# Changing a minibinder against a thioredoxin-like protein

The target is a bacterial thioredoxin-like fold domain-containing protein.

Target sequence: MIDMLFITVPNCAQCAKAKHVIEKVQPDFPELKVEYIDVTVHPEILQQYRVLSAPGIVLNGKLEYTGGLEEDAFRERLRQLSGA

Starting binder sequence: SEEEIEEALIEAGEELLNNPGNQEVANRVAAKLKKFEALKDMDPGDIIIAALRYALKKREEES

Computed backbone of the complex, before any changes:
């Protein structure tokens, strides 16, 4: 089980690009569960995670990426988390 | 000045906290904050995050 929190903001080009990466990768990792959290709706999330640049990418409770998401690095990380 | 920027961020963050999920408010406050030279190169989303963080920090100091 890989739980992902996608911490997003409105009008965020890097968030849109990261979402496209997730949509492309997710079919190869059916164990990946994604939840989207908009900071303007749930600002308390910023008290839990130190997100300084959108998007914030939390994997299994750990903030792994901010400001973007790279496909090759993401696939490698998901492979590591799946193989455990 | 840095003090003016901090005050503007807190004010913007408070408006965002008082209008949760309001995209129109978010767009307006980000555009206003980008008029500061120190903030003009930031993505609007990162400006929104900064504003929320400053307002939340201020609220914690006053609680």
């Amino acid at each position: 089980m890989i739980d992902m929190l996608f911490i997003t903001v409105p009008n965020c080009a890097q968030c849109a690009k990261a979402k496209h990466v997730i949509e492309k990768v997710q079919p190869d990792f059916p164990e990946l569960k994604v939840e989207y959290i908009d900071v303007t709706v749930h600002p308390e999330i910023l008290q839990q995670y130190r997100v300084l640049s959108a998007p914030g990418i939390v994997l299994n409770g750990k903030l792994e990426y901010t400001g973007g998401l790279e496909e090759d690095a993401f696939r490698e990380r998901l492979r590591q988390l799946s193989g455990a | 000045s840095e003090e003016e920027i901090e005050e503007a961020l807190i004010e913007a963050g408070e408006e965002l906290l008082n209008n949760p999920g309001n995209q129109e408010v978010a767009n307006r406050v980000a555009a206003k904050l980008k008029k500061f030279e120190a903030l003009k190169d930031m993505d609007p989303g990162d400006i929104i995050i900064a504003a929320l963080r400053y307002a939340l920090k201020k609220r914690e100091e006053e609680s």

Every structure and every effect on binding described here comes from a computer prediction of the interface, and none has been measured.

## Candidate 1: G45W, D46Y and I48Y

Three aromatic residues enter the binder's third helix. In the starting design, G45 grazes target V9, I48 grazes target T40, and D46 lies against target S53, hydrogen bonding to it and to the backbone of target A54.

Predicted affinity falls sharply, so the starting design remains the incumbent, the best design so far. W45 rests on target V9, C12, S53 and A54, and Y48 on target V9 and P10, but Y46 only brushes target L52. The bonds made by D46 are gone, as is a backbone hydrogen bond between binder G21 and target T40. The added bulk probably cannot repay these polar losses, though no single change can be blamed.

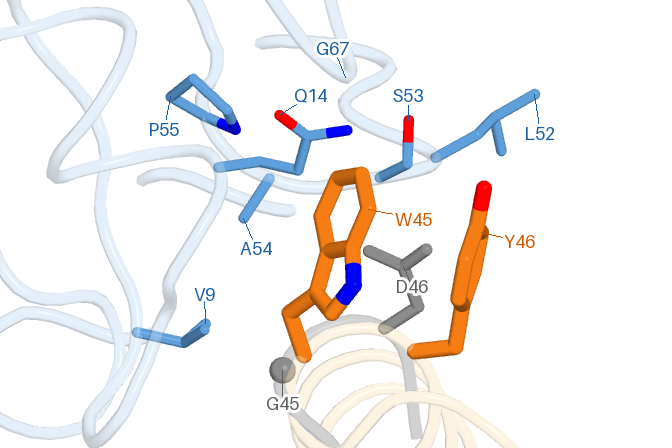
G45W and D46Y near target V9, L52, S53 and A54, with old side chains in gray, new ones in orange and target residues in blue. These views use one predicted model apiece and draw its polar contacts as dashes; some don't hold up in repeat predictions, and the text doesn't count them.

## Candidate 2: E6K and D46N

Binder E6, in the first helix, has no lasting contact with the target and reverses its charge. Binder D46, bonded to target S53 and the A54 backbone, becomes an amide of similar shape.

This candidate comes out ahead in the prediction, and both changes carry forward. N46 still lies against S53 and bonds to the A54 backbone, although the bond to S53 disappears. Binder I48 now meets target V9, while binder I49 leaves V9 and S53. A neutral amide may cost less to withdraw from water than a carboxylate. K6 makes no steady contact, but its contribution cannot be separated out.

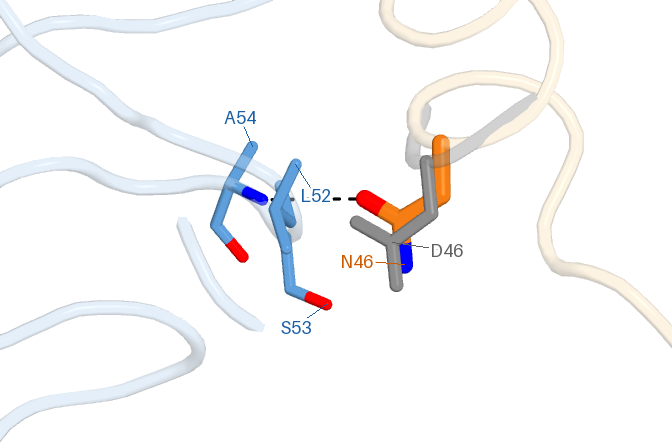
D46N beside target L52, S53 and A54.

## Candidate 3: P20T, G21Q and L52W

In the loop after the binder's first helix, P20 skims target T40 and V41, and G21 bonds backbone to backbone with T40. Binder L52, in the third helix, sits against target V39, P43 and L46.

Predicted binding is greatly reduced, and the incumbent stays. The binder cannot be placed reliably, so there are no new contacts to read. Tryptophan may be too large for the leucine's hydrophobic patch, or replacing proline and glycine may reshape the loop.

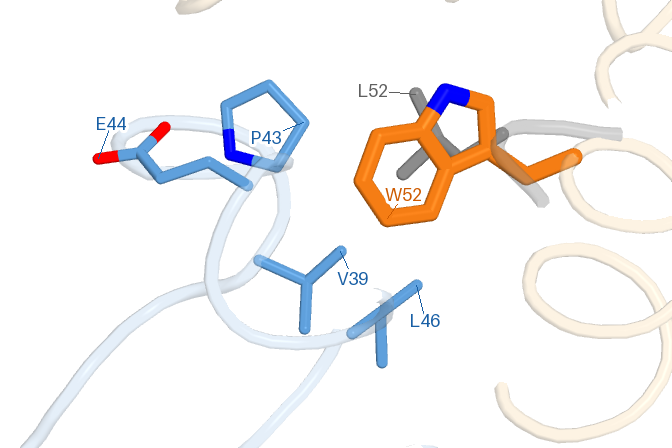
L52W on the binder, with target V39, P43, E44 and L46.

## Candidate 4: N27Q

Binder N27, in the second helix, hydrogen bonds to target N11. Glutamine offers the same amide on a side chain one carbon longer.

Predicted affinity is lower, and N27 is retained. Q27 makes only glancing contact with N11. Elsewhere, the binder loop shifts against target T40 and V41, and binder L52 loses target L46. Hydrogen bonds depend on distance and angle, so the extra carbon likely puts the amide out of register.

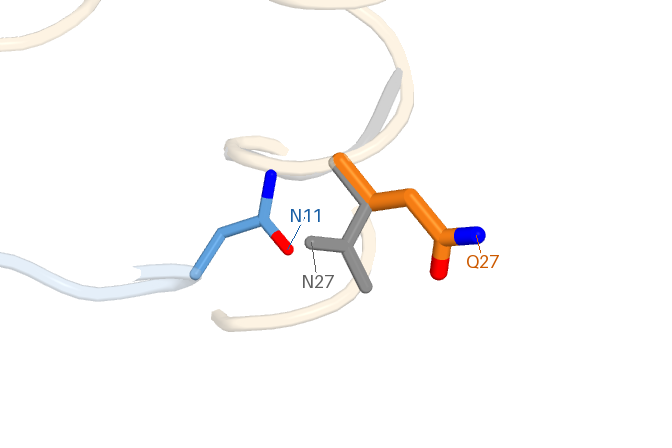
N27Q near target N11, with the old binder laid onto the new pose.

## Candidate 5: I49V

In the third helix, binder I49 nestles against target V51, L52 and A54. Valine keeps its branched shape with one carbon fewer.

The change is computed to be unfavorable and is dropped. V49 contacts target V9 in place of those three residues, which suggests that isoleucine's length is needed to reach this hydrophobic stretch of target loop.

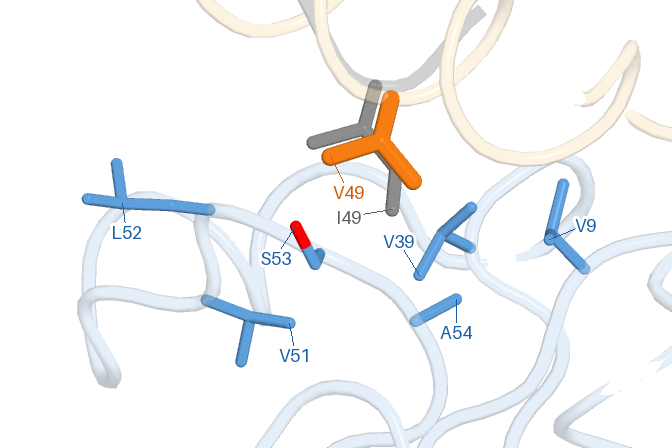
I49V among target V9, V51, L52 and A54.

## Candidate 6: N46D, I48Y and E60D

All three positions lie in the binder's third helix. N46 touches target S53 and bonds to the A54 backbone, I48 rests on target V9, and E60 hydrogen bonds to target Q47.

The candidate comes out far behind the incumbent in the prediction. D46 recovers the bond to S53, Y48 lies on target P10 and T40 rather than V9, and the shorter D60 has no steady partner. Losing the Q47 bond, restoring a charge and enlarging position 48 could each hurt. Both candidates carrying I48Y so far fare poorly, but neither tests it alone.

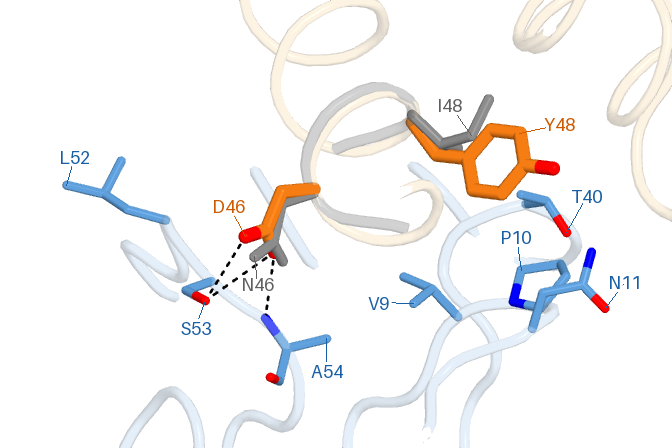
N46D and I48Y with target V9, P10, T40, S53 and A54.

## Candidate 7: I5T

Binder I5, early in the first helix, makes no lasting contact with the target. Threonine is smaller and more polar.

Predicted binding is improved, and T5 joins K6 and N46 in the incumbent. T5 has no steady target contact either, so the contacts do not explain the gain.

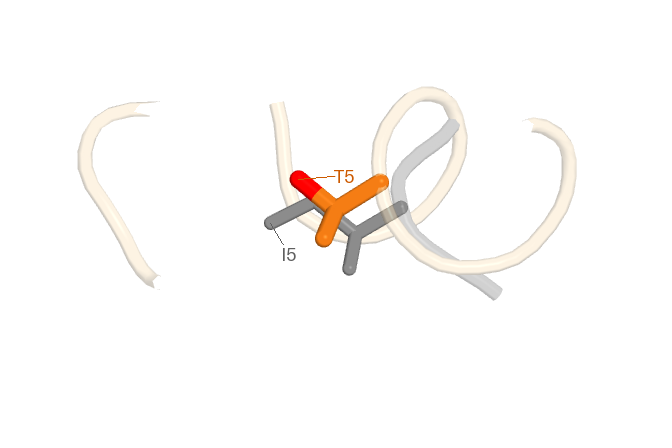
I5T, with no target residue near enough to be drawn.

## Candidate 8: P20N, N46S and I48M

Binder P20 lightly touches target T40 and V41 from the loop. In the third helix, N46 engages target S53 and the A54 backbone, and I48 lies on target V9.

Predicted affinity is much lower, and none of these changes is kept. N20 and M48 make much the same contacts as their predecessors, whereas S46 only grazes target L52, S53 and A54. Binder N27 also loses its bond to target N11, and binder L56 leaves target Q47. One plausible cause is that serine is too short to bond to the A54 backbone, although the other changes may contribute.

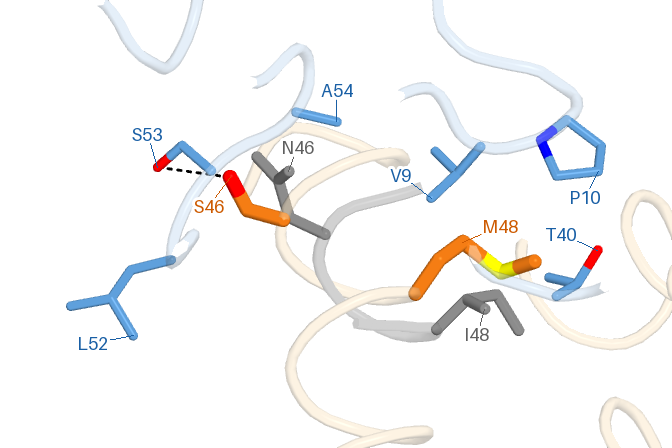
N46S and I48M near target V9, L52, S53 and A54.

## Candidate 9: Q23V, D43F and L56Y

Binder Q23, in the second helix, skims target P10 and N11, while the loop residue D43 skims target N11, C12 and A13. Binder L56, in the third helix, lies against the helical target residues P43 and Q47.

Together the changes reduce predicted binding, leaving the incumbent in place. V23 brushes P10, F43 meets target Q14, and Y56 keeps the leucine's partners while adding a hydrogen bond to the target E44 backbone. Contact with target V9 passes from binder I48 to I49. These contacts give no clear reason for the decline, a reminder that an extra hydrogen bond need not make a better design.

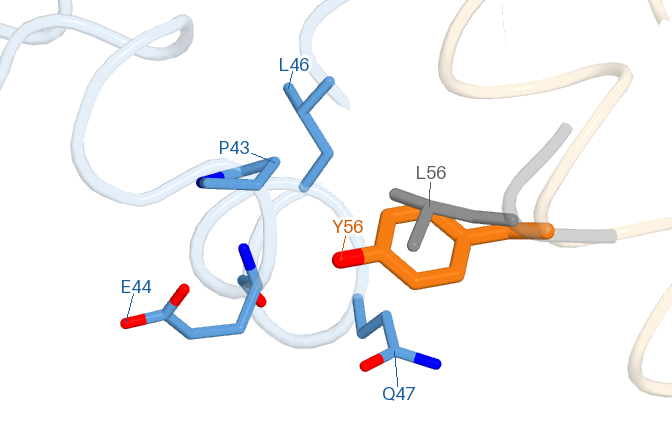
L56Y beside target P43, E44, L46 and Q47.

## Candidate 10: I49V

The valine change returns, now in a binder carrying T5. As before, binder I49 starts against target V51, L52 and A54.

Predicted affinity again falls, and isoleucine stays. V49 once more has only target V9 to lean on. Seeing the same result in two backgrounds strengthens the inference that reach matters here.

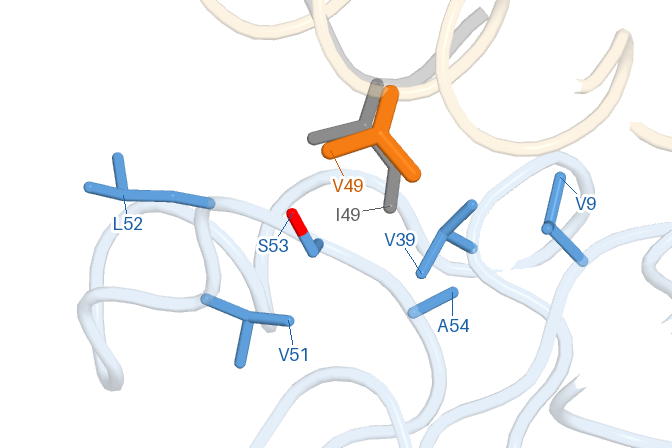
I49V with target V9, V51, L52 and A54.

## Candidate 11: N27D and L39T

Binder N27, the partner of target N11, takes on a negative charge at nearly the same size. Binder L39 sits in a loop without a steady target contact.

The pair comes out behind in the prediction and is discarded. D27 still bonds to N11, and T39 gains no partner, so the contacts leave the result unexplained. The charge may be costly at the interface, or L39 may help support the binder's own fold.

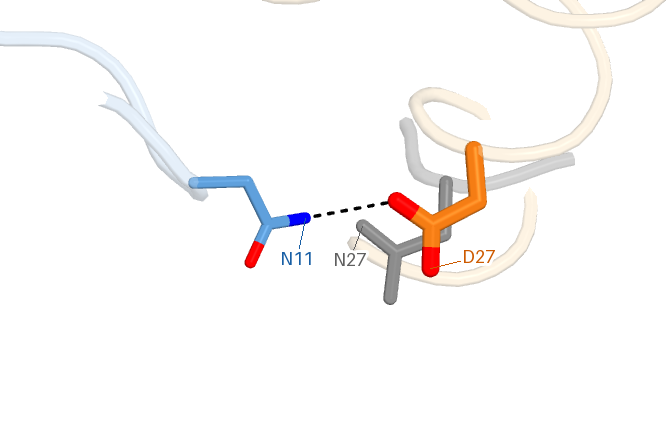
N27D next to target N11.

## Candidate 12: L56H

Binder L56 covers target P43 and Q47 from the third helix. Histidine replaces its aliphatic side chain with a polar ring.

This is computed to be strongly unfavorable, and leucine remains. H56 touches Q47 and hydrogen bonds to it, but no longer rests on P43. The proline ring is a nonpolar surface, and uncovering it probably costs more than the new bond and the contacts gained elsewhere return.

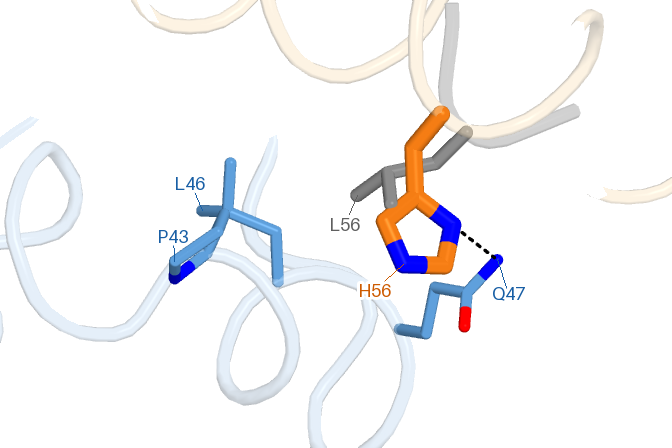
L56H near target P43, L46 and Q47.

## Candidate 13: G21W

Binder G21 holds the loop to target T40 through a bond between their backbones. The change puts the largest side chain where there was none.

Predicted affinity falls steeply, so G21 is kept. W21 lies on target D38 and V41 and still hydrogen bonds to T40, but the backbone-to-backbone pairing is lost, and binder L56 parts from target Q47. Glycine allows backbone angles that other residues resist, so tryptophan may distort the loop and shift how the binder sits.

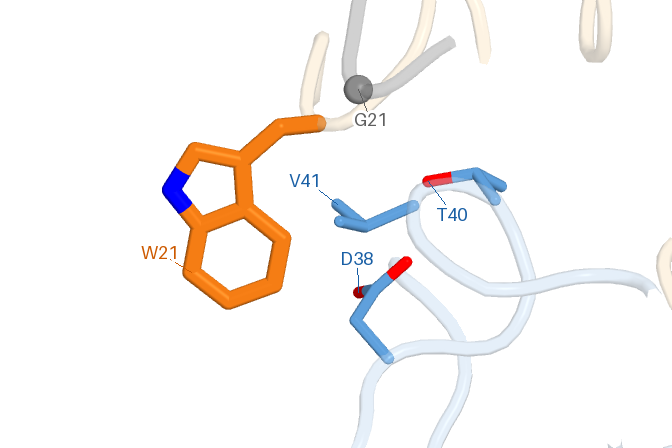
G21W with target D38, T40 and V41.

## Candidate 14: E2P, A12G and A26I

Binder E2 and A12 belong to the first helix, and A26 to the second. None has a lasting target contact in the incumbent.

Predicted affinity rises, and all three changes carry forward. P2 and G12 still have no steady partner, while I26 now reaches target T40, the residue that binder G21 bonds to. Filling space beside an existing hydrogen bond is a likely source of the gain, but A26I is not tested alone.

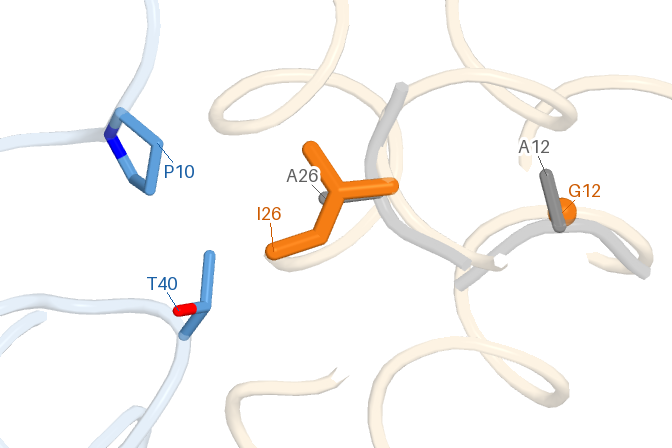
A26I and A12G, with target P10 and T40.

## Candidate 15: Q23I, G45M and I49Q

Binder Q23, in the second helix, grazes target P10 and N11. In the third helix, G45 grazes those two and target V9, and I49 lies against target V9, V51, L52 and A54.

The prediction puts this candidate far behind, and the incumbent holds. No dependable arrangement of the complex emerges. Glutamine may suit the hydrophobic surroundings of position 49 poorly, and methionine at 45 may crowd the target loop, but the three effects cannot be disentangled.

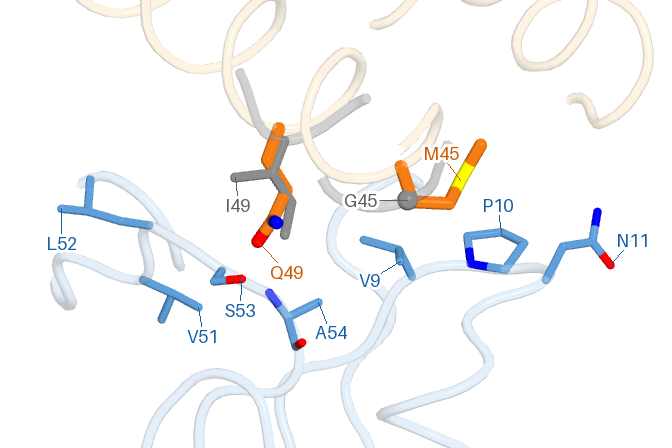
I49Q and G45M with target V9, P10, N11, V51, L52 and A54.

## Candidate 16: P20L and G21Y

Both changes enlarge binder loop residues. P20 brushes target T40 and V41, and G21 makes the backbone bond to T40.

Predicted binding is reduced, and the loop stays as it was. L20 reaches target P43, and Y21 rests on V41 while preserving the backbone pairing. A lost bond therefore cannot account for every setback at position 21. More likely, proline and glycine favor a loop shape that the replacements adopt less readily.

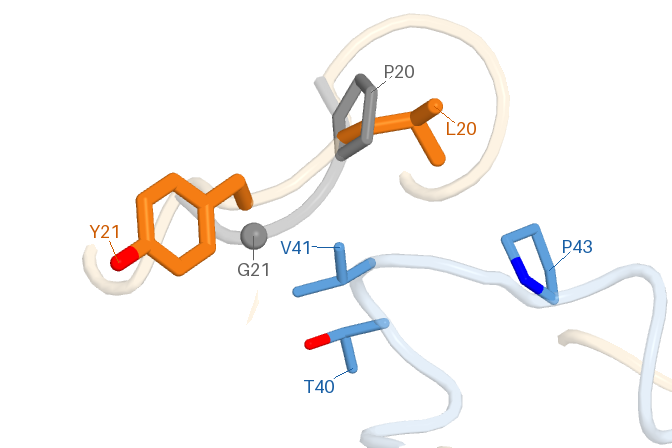
G21Y and P20L near target T40, V41 and P43.

## Candidate 17: N46T

Binder N46 lies against target S53 and bonds to the backbone of target A54. Threonine is also neutral and polar, but is shorter and branches close to the backbone.

Predicted affinity is far lower, and asparagine is retained. T46 still touches S53 but loses the A54 bond, while binder I26 gains contact with target P10. Tyrosine and serine at 46 also lack that bond in candidates that fare poorly, and this single change is the clearest evidence that it matters.

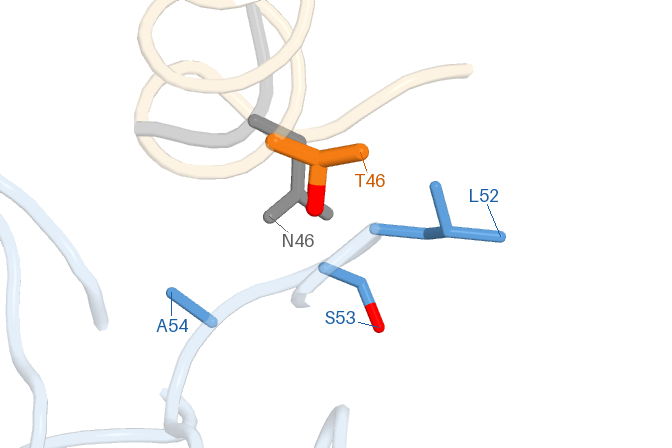
N46T beside target L52, S53 and A54.

## The final design

The best design is candidate 14, which carries E2P, I5T, E6K, A12G, A26I and D46N. Its predicted binding is greatly improved over the start, and its interface is modelled with confidence.

Final binder sequence: SPEETKEALIEGGEELLNNPGNQEVINRVAAKLKKFEALKDMDPGNIIIAALRYALKKREEES

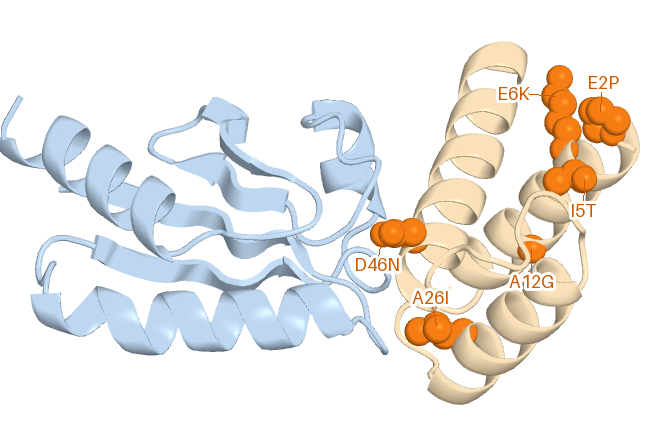
The final complex, with the target in pale blue, the binder in pale orange and side chains that differ from the start as orange spheres.

## What this target wants from a binder

The predictions favor aliphatic side chains along the binder's third helix. I49 spans target V9, V51, L52 and A54, and L56 covers target P43 and Q47, with single changes supporting both choices. Binder I48 on target V9 and binder L52 on target V39 and L46 extend this surface, though they are only ever changed in combination. Binder L17 on target P43 and R53 on target L46 and L52 also take part, but are never varied.

Around this surface, the predictions favor closely fitted hydrogen bonds: asparagine at binder 46 for the target A54 backbone, asparagine at 27 for target N11, and glycine at 21, following P20, for the target T40 backbone. Isoleucine at 26 may reinforce the T40 contact.

The predictions disfavor shortening binder I49, lengthening N27, putting histidine at 56, losing the hydrogen bond at 46, and adding bulk at 21. Every candidate that introduces an aromatic ring comes out behind, often despite new contacts, so modest side chains that preserve the existing fit are the better-supported choice.